Substitutions in an antibody Fv against a DUF4287 protein

The target is a DUF4287 domain-containing protein from Actinomycetes: MGLNHSEETHKRLVEKVPECTGREMTEWFKLMNDGPSFSRFDDRVRWLSSEYALAHGHATAIVHEYDLVKAHRRMG

Our first template is this Fv, numbered sequentially along each chain: VH: QVQLQESGPGLVKPSQTLSLTCSFSGFPLNEPVLGIGWIRQPSGKGLEWLAYISASDYKAYNPSLKSRLTISKDTSKNQVSLKITSVTAADTAVYFCARSDFSIFDYWGQGTLVTVSS VL: DIQMTQSTSSLSASVGDRVTITCRASQRINDAVAWYQQKPGKAVKLLIYYADFLESGVPSRFSGSGSGTDYTLTISSLQQEDFATYFCQQSFSTPFTFGQGTKLEIK

All structures and binding effects here are predictions, and experiments might show something different.

Heavy-chain D101 touches target H5 and hydrogen-bonds to the S6 backbone, while light-chain Y49 lies against target T9 and hydrogen-bonds to R12. Do D101N and Y49F improve recognition? No, predicted recognition worsens greatly. N101 still bonds to target S6, but F49 lacks the hydroxyl that could bond to R12, which also loses its bond with the light-chain L54 backbone. Loosening that arginine may be costly.

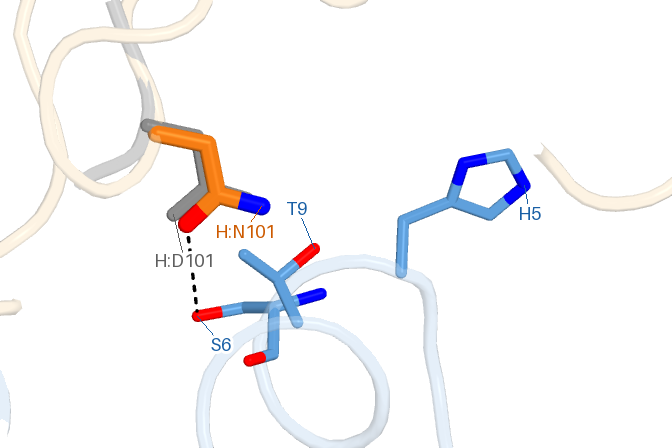
Heavy-chain D101N, old side chain gray and new orange, beside target H5, S6 and T9 in blue. Only one of the repeated predictions is pictured each time, with dashes for its possible hydrogen bonds; some don't hold up in repeat predictions, and the text doesn't count them.

Heavy-chain S56 hydrogen-bonds to target R40 and D42, and heavy-chain S103 to target H56. Pick the word for binding with S56Y and S103D: stronger or weaker? Neither; it is predicted to be about equal. Y56 trades its bonds for contact with target F41, while D103 adds a bond to the target G57 backbone. Perhaps loss and gain cancel.

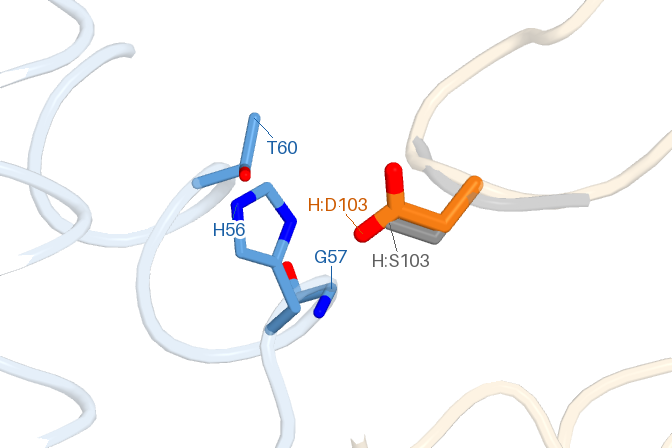
Heavy-chain S103D beside target H56, G57 and T60.

Heavy-chain P32 rests on target F41, and light-chain F92 covers target A53, L54 and A55, its backbone bonded to that of H56. With P32K and F92Y, would the antibody hold on more firmly? No, far less firmly in the prediction. No reliable pose emerges, so contacts cannot tell us which substitution is responsible.

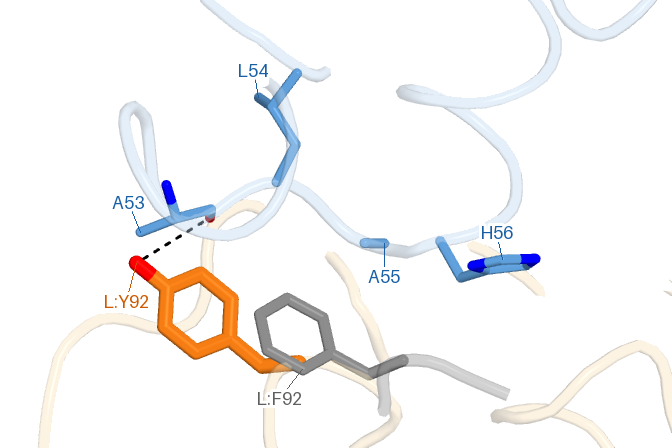
Light-chain F92Y beside target A53, L54, A55 and H56.

Heavy-chain R99 hydrogen-bonds to the target N4 backbone, and light-chain D52 forms a salt bridge with target K16. Does a candidate combining R99L, D52W and light-chain F92Y gain or lose affinity? It loses a great deal of predicted affinity. Its placement is uncertain, though neither leucine nor tryptophan could preserve those charged interactions.

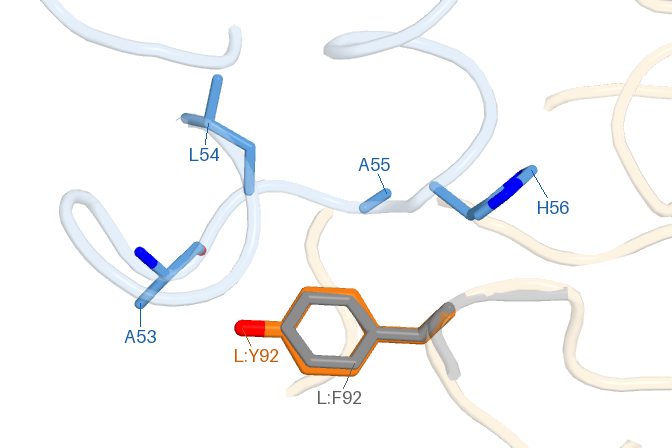
Light-chain F92Y laid onto the template's pose, near target A53 through H56.

Heavy-chain L34 touches target N4 and H5. Does L34Y improve recognition when joined by light-chain F92I, at the target's A53 to A55 loop? No, modelled recognition is much worse, again without a trustworthy pose. All three candidates replacing F92 fare badly, which suggests its ring matters, although none changes it alone.

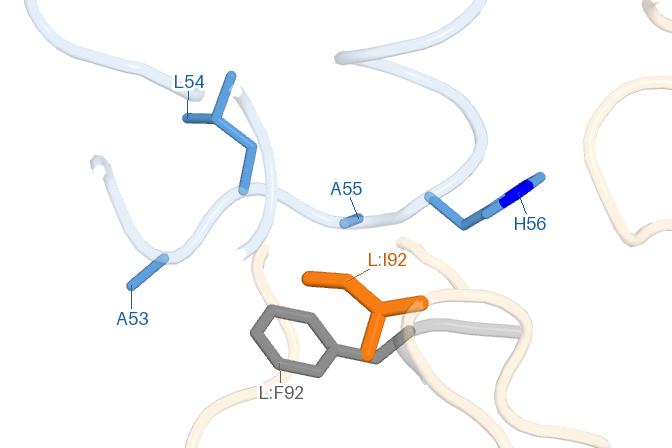
Light-chain F92I laid onto the template's pose, near target A53 through H56.

Heavy-chain V33 nestles among target H5, T60 and H64. Take V33S with heavy-chain S56N and S103H, replacing the serines bonded to target D42 and H56: is binding stronger or weaker? Weaker, by prediction. H103 gains a bond to target T60, but S33 only grazes the target and N56 drops the D42 bond. Those losses plausibly outweigh the gain.

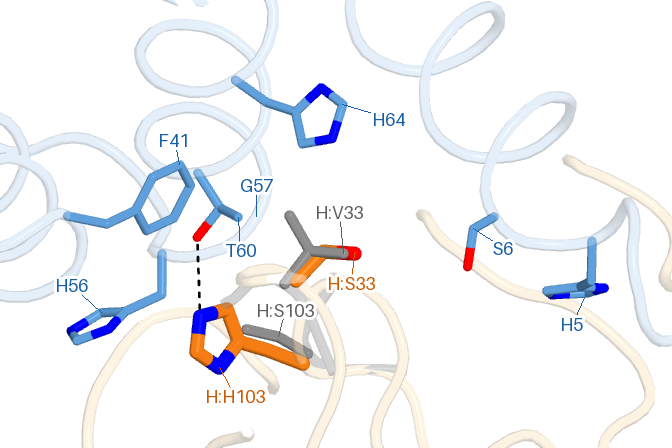
Heavy-chain V33S and S103H near target H5, H56, T60 and H64.

Heavy-chain F102 sits among the target's helical H5, T9, H10, L13, T60, A61 and H64, and light-chain Y50 meets target L13, G57 and H58. Would F102H and Y50L, with heavy-chain V33H, give a firmer hold? No, the computed hold is less firm. H102 bonds to target H10, but H33 keeps only target H64, L50 leaves target G57 and H58, and the light chain's bonds to target R12 vanish. These surrounding losses may explain the decline.

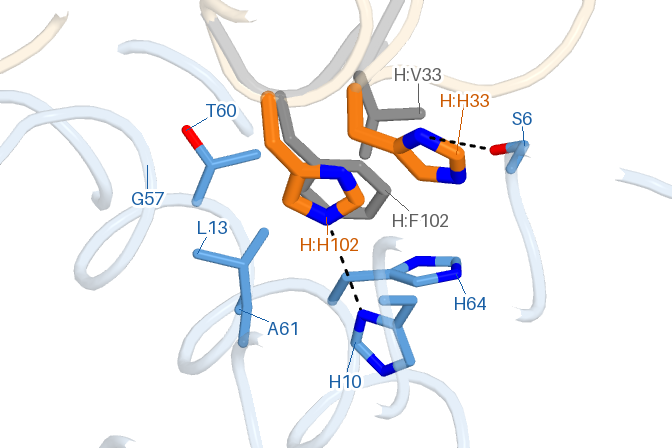
Heavy-chain F102H and V33H near target H10, L13, T60 and H64.

Heavy-chain Y58 leans on target D42, and heavy-chain P32 on target F41. Tell me whether the Y58R and P32I candidate gains or loses affinity. It loses predicted affinity. Both contacts survive, but R58 brings positive charge near target R46, and heavy-chain S56 loses its backbone bond to target R40. Repulsion is a likely contributor.

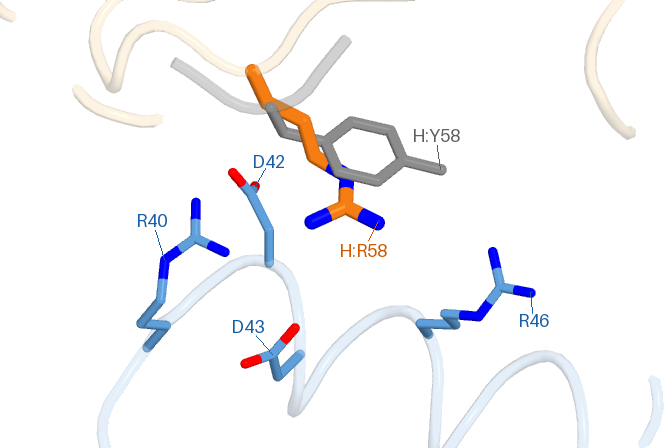
Heavy-chain Y58R beside target R40, D42, D43 and R46.

Stay with heavy-chain S56 and Y58, the CDR-H2 residues facing target R40 and D42. Do S56E and Y58D improve recognition? Yes, predicted recognition improves, and this candidate becomes the template. E56 lies along target R40 to D42 and bonds to the backbone of F41 and D42, while D58 forms a salt bridge with target R46. These gains apparently outweigh placing two acids near the target's own D42.

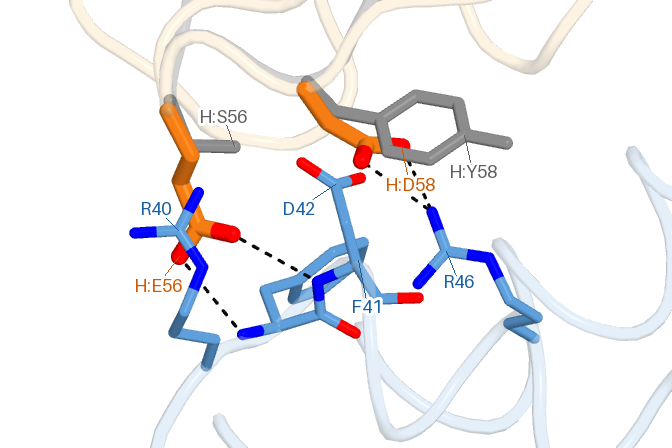
Heavy-chain S56E and Y58D beside target R40, F41, D42 and R46.

Light-chain D31 forms a salt bridge with target K16 and touches C20, and light-chain Y49 now bonds to both target T9 and R12. Which word fits binding with D31Y and Y49W, stronger or weaker? Much weaker, as modelled. Y31 keeps only target C20, and W49 reaches target L13 but makes neither hydrogen bond. Aromatic bulk seems a poor exchange for these polar interactions.

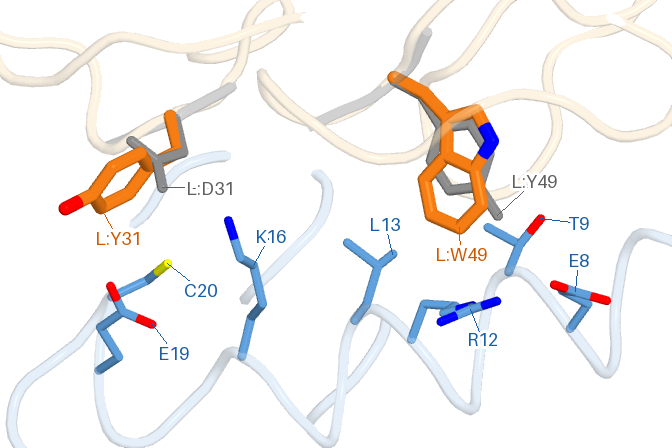
Light-chain Y49W and D31Y near target T9, R12, K16 and C20.

Light-chain F53 rests against target R12 and K16, and heavy-chain F102 still sits between the target's helices. Had the template carried F53L and F102H, would it hold on more firmly? Yes, more firmly by prediction, and both substitutions carry forward. L53 keeps the same neighbors. H102 touches less of the target but bonds to its H10, and heavy-chain D101 gains a bond to target S6. Histidine may suit this partly polar site, its benefit masked earlier by the accompanying substitutions, though F53L could share the credit.

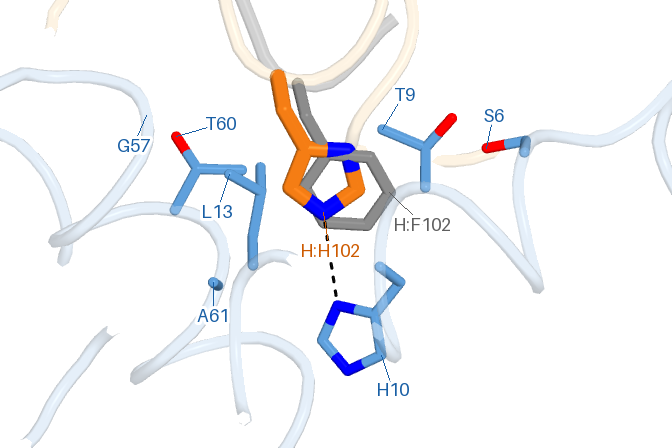
Heavy-chain F102H among target H10, L13, T60 and A61.

Heavy-chain S54 now hydrogen-bonds to target D42, and heavy-chain D58 pairs with target R46. Do S54R and D58L gain or lose affinity? Predicted affinity falls sharply. R54 makes a salt bridge with target D42, but L58 cannot pair with target R46, and heavy-chain E56 loses its bonds to target R40 and F41. The new bridge apparently cannot replace that network.

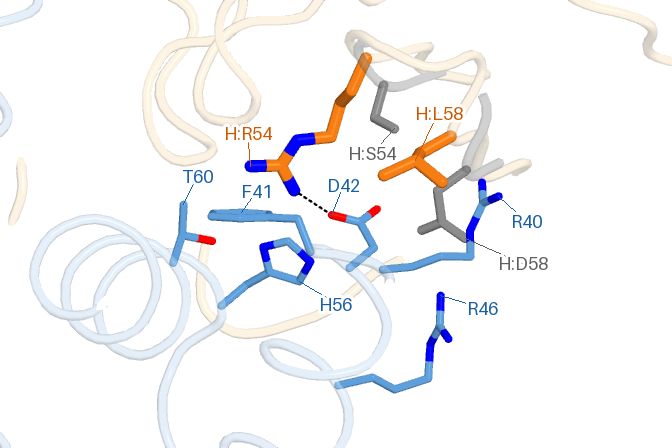
Heavy-chain D58L and S54R near target R40, F41, D42 and R46.

Heavy-chain E56 bonds to the target's F41 and D42 backbone. Does E56Y improve recognition alongside two reversions, heavy-chain H102F at target H10 and light-chain L53F at target R12 and K16? No, computed recognition worsens. F53 keeps its neighbors and F102 touches more of the target, but the H10 bond goes, as do the glutamate's side-chain bonds. Here broader contact seems worth less than hydrogen bonding.

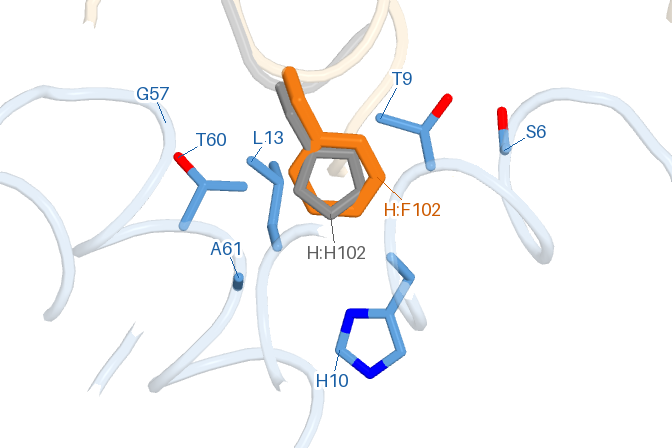
Heavy-chain H102F among target T9, H10, L13 and T60.

Heavy-chain H102 bonds to target H10, whereas light-chain N30 only brushes target C20, A53 and H58. With H102K and N30S, is binding stronger or weaker? Far weaker in the model, and the pose shifts. S30 remains marginal, while K102 ends up against target H56, near the like charge of R46. The site between the helices probably cannot accommodate a long, charged side chain.

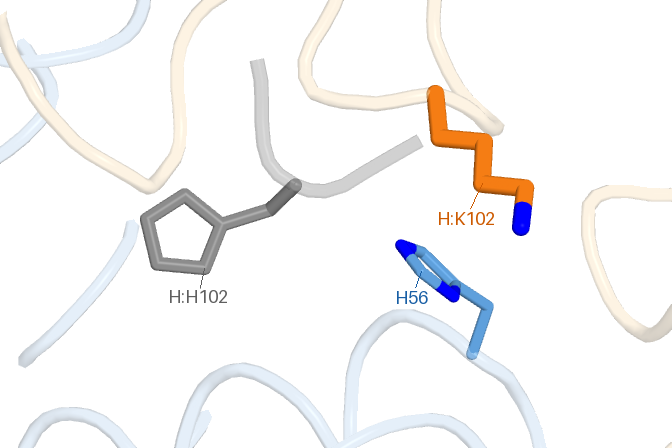
Heavy-chain H102K beside target H56, with the template laid onto the new pose.

Heavy-chain S103 now just skims target H56 and G57, and heavy-chain A60 and F105 make no consistent target contact. Would A60D, S103G and F105L make the hold firmer? Yes, the predicted hold is firmer, and all three enter the template. D60 and L105 still lack steady contact, G103 grazes target H56, and light-chain F96 now settles against that histidine. The contacts explain little; CDR-H3 may simply sit more comfortably.

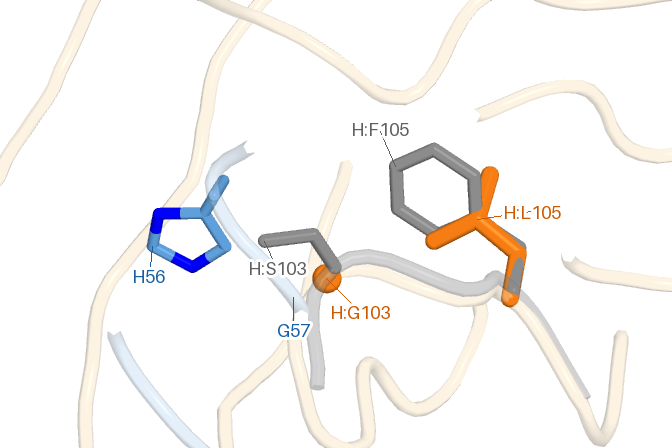
Heavy-chain S103G and F105L near target H56 and G57.

Heavy-chain D58 pairs with target R46, and light-chain Y50 spans target L13, A55, G57 and H58. Tell me whether D58Q with Y50E gains or loses affinity. Neither; predicted affinity is about unchanged, and the template stays. Q58 hydrogen-bonds to target R46 and E50 to target H58, so new polar contacts may compensate for the old.

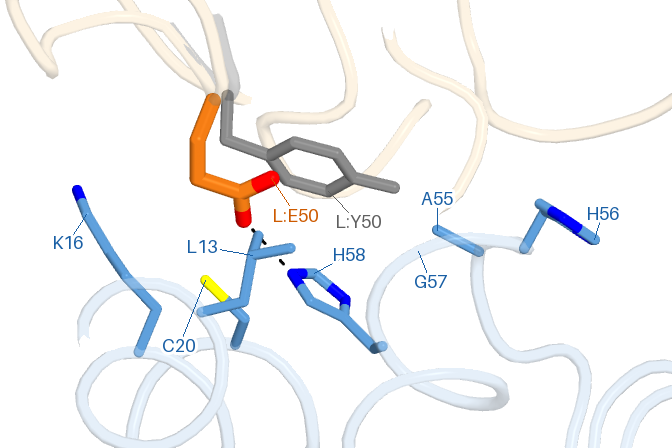
Light-chain Y50E near target L13, K16, G57 and H58.

Light-chain A32 scarcely reaches target A55, light-chain Y50 covers target L13 and H58, and light-chain L53 meets target R12 and K16. Do A32M, Y50Q and L53E improve recognition? No, predicted recognition is far worse. Crowding by methionine is conceivable, but without a dependable pose the cause stays open.

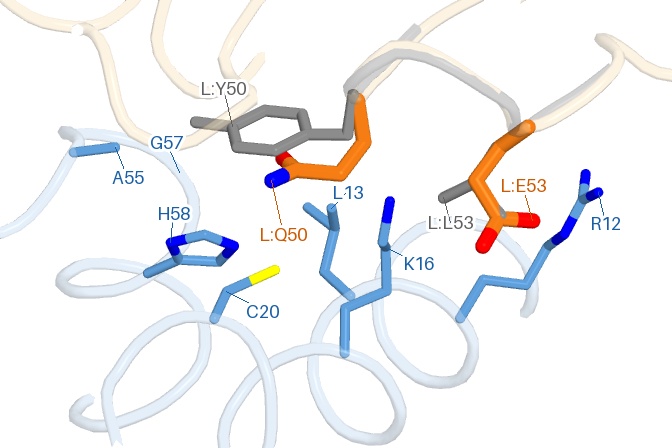
Light-chain Y50Q and L53E laid onto the template's pose, near target R12, K16 and H58.

Heavy-chain D101 and H102 bond to target S6 and H10 respectively, and heavy-chain G103 skims target H56. Pick the word for binding with D101Y, H102F and G103A: stronger or weaker? Much weaker, as computed. Y101 reaches target T9, F102 adds target H64, and A103 presses on target H56. Yet the H10 bond disappears, as does that between light-chain Y49 and target R12, which may cost more than the added contact returns.

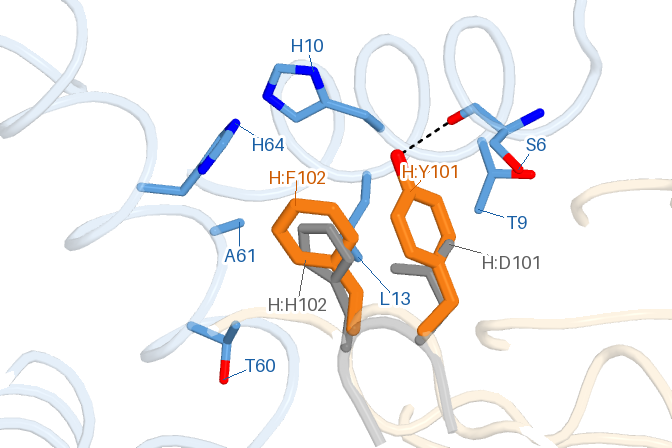
Heavy-chain H102F and D101Y near target S6, T9, H10 and H64.

The best design therefore carries heavy-chain S56E, Y58D, A60D, F102H, S103G and F105L, with light-chain F53L. It has a confidently modelled interface and is predicted to bind far better than the starting Fv.

Its sequence is: VH: QVQLQESGPGLVKPSQTLSLTCSFSGFPLNEPVLGIGWIRQPSGKGLEWLAYISAEDDKDYNPSLKSRLTISKDTSKNQVSLKITSVTAADTAVYFCARSDHGILDYWGQGTLVTVSS VL: DIQMTQSTSSLSASVGDRVTITCRASQRINDAVAWYQQKPGKAVKLLIYYADLLESGVPSRFSGSGSGTDYTLTISSLQQEDFATYFCQQSFSTPFTFGQGTKLEIK

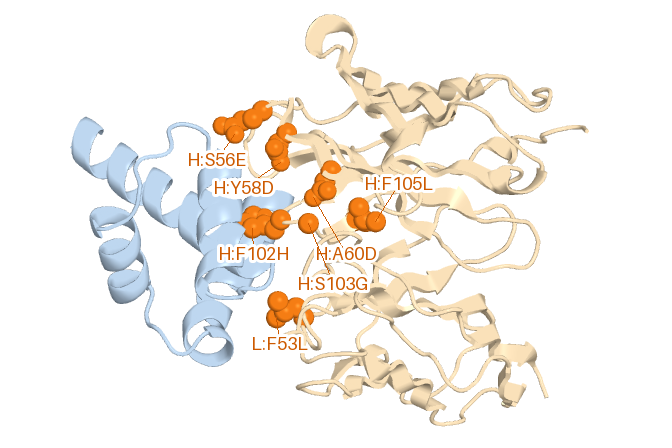
The final complex, target pale blue and antibody pale orange, with side chains that differ from the start as orange spheres.

So what does this target want? Since substitutions always come in groups, each preference is an inference. At target R40 to R46, the predictions favor heavy-chain S54 bonding to target D42, heavy-chain E56 bonding to the loop's backbone, and an acid or possibly an amide at heavy-chain 58 for target R46. Between the helices, they favor histidine at heavy-chain 102 for target H10, supported by heavy-chain D101, a compact nonpolar V33 and perhaps glycine at 103. On the light chain, they favor acids at 31 and 52 for target K16, tyrosine at 49 for target R12, and phenylalanine at 92 against target L54 and A55, while position 50 appears to accept tyrosine or glutamate.

They disfavor positive charge at heavy-chain 58 or 102, replacing light-chain F92, and giving up hydrogen bonds or salt bridges for bulk. Above all, protect the bond from light-chain Y49 to target R12, since every candidate seen to lose it is predicted to bind more weakly.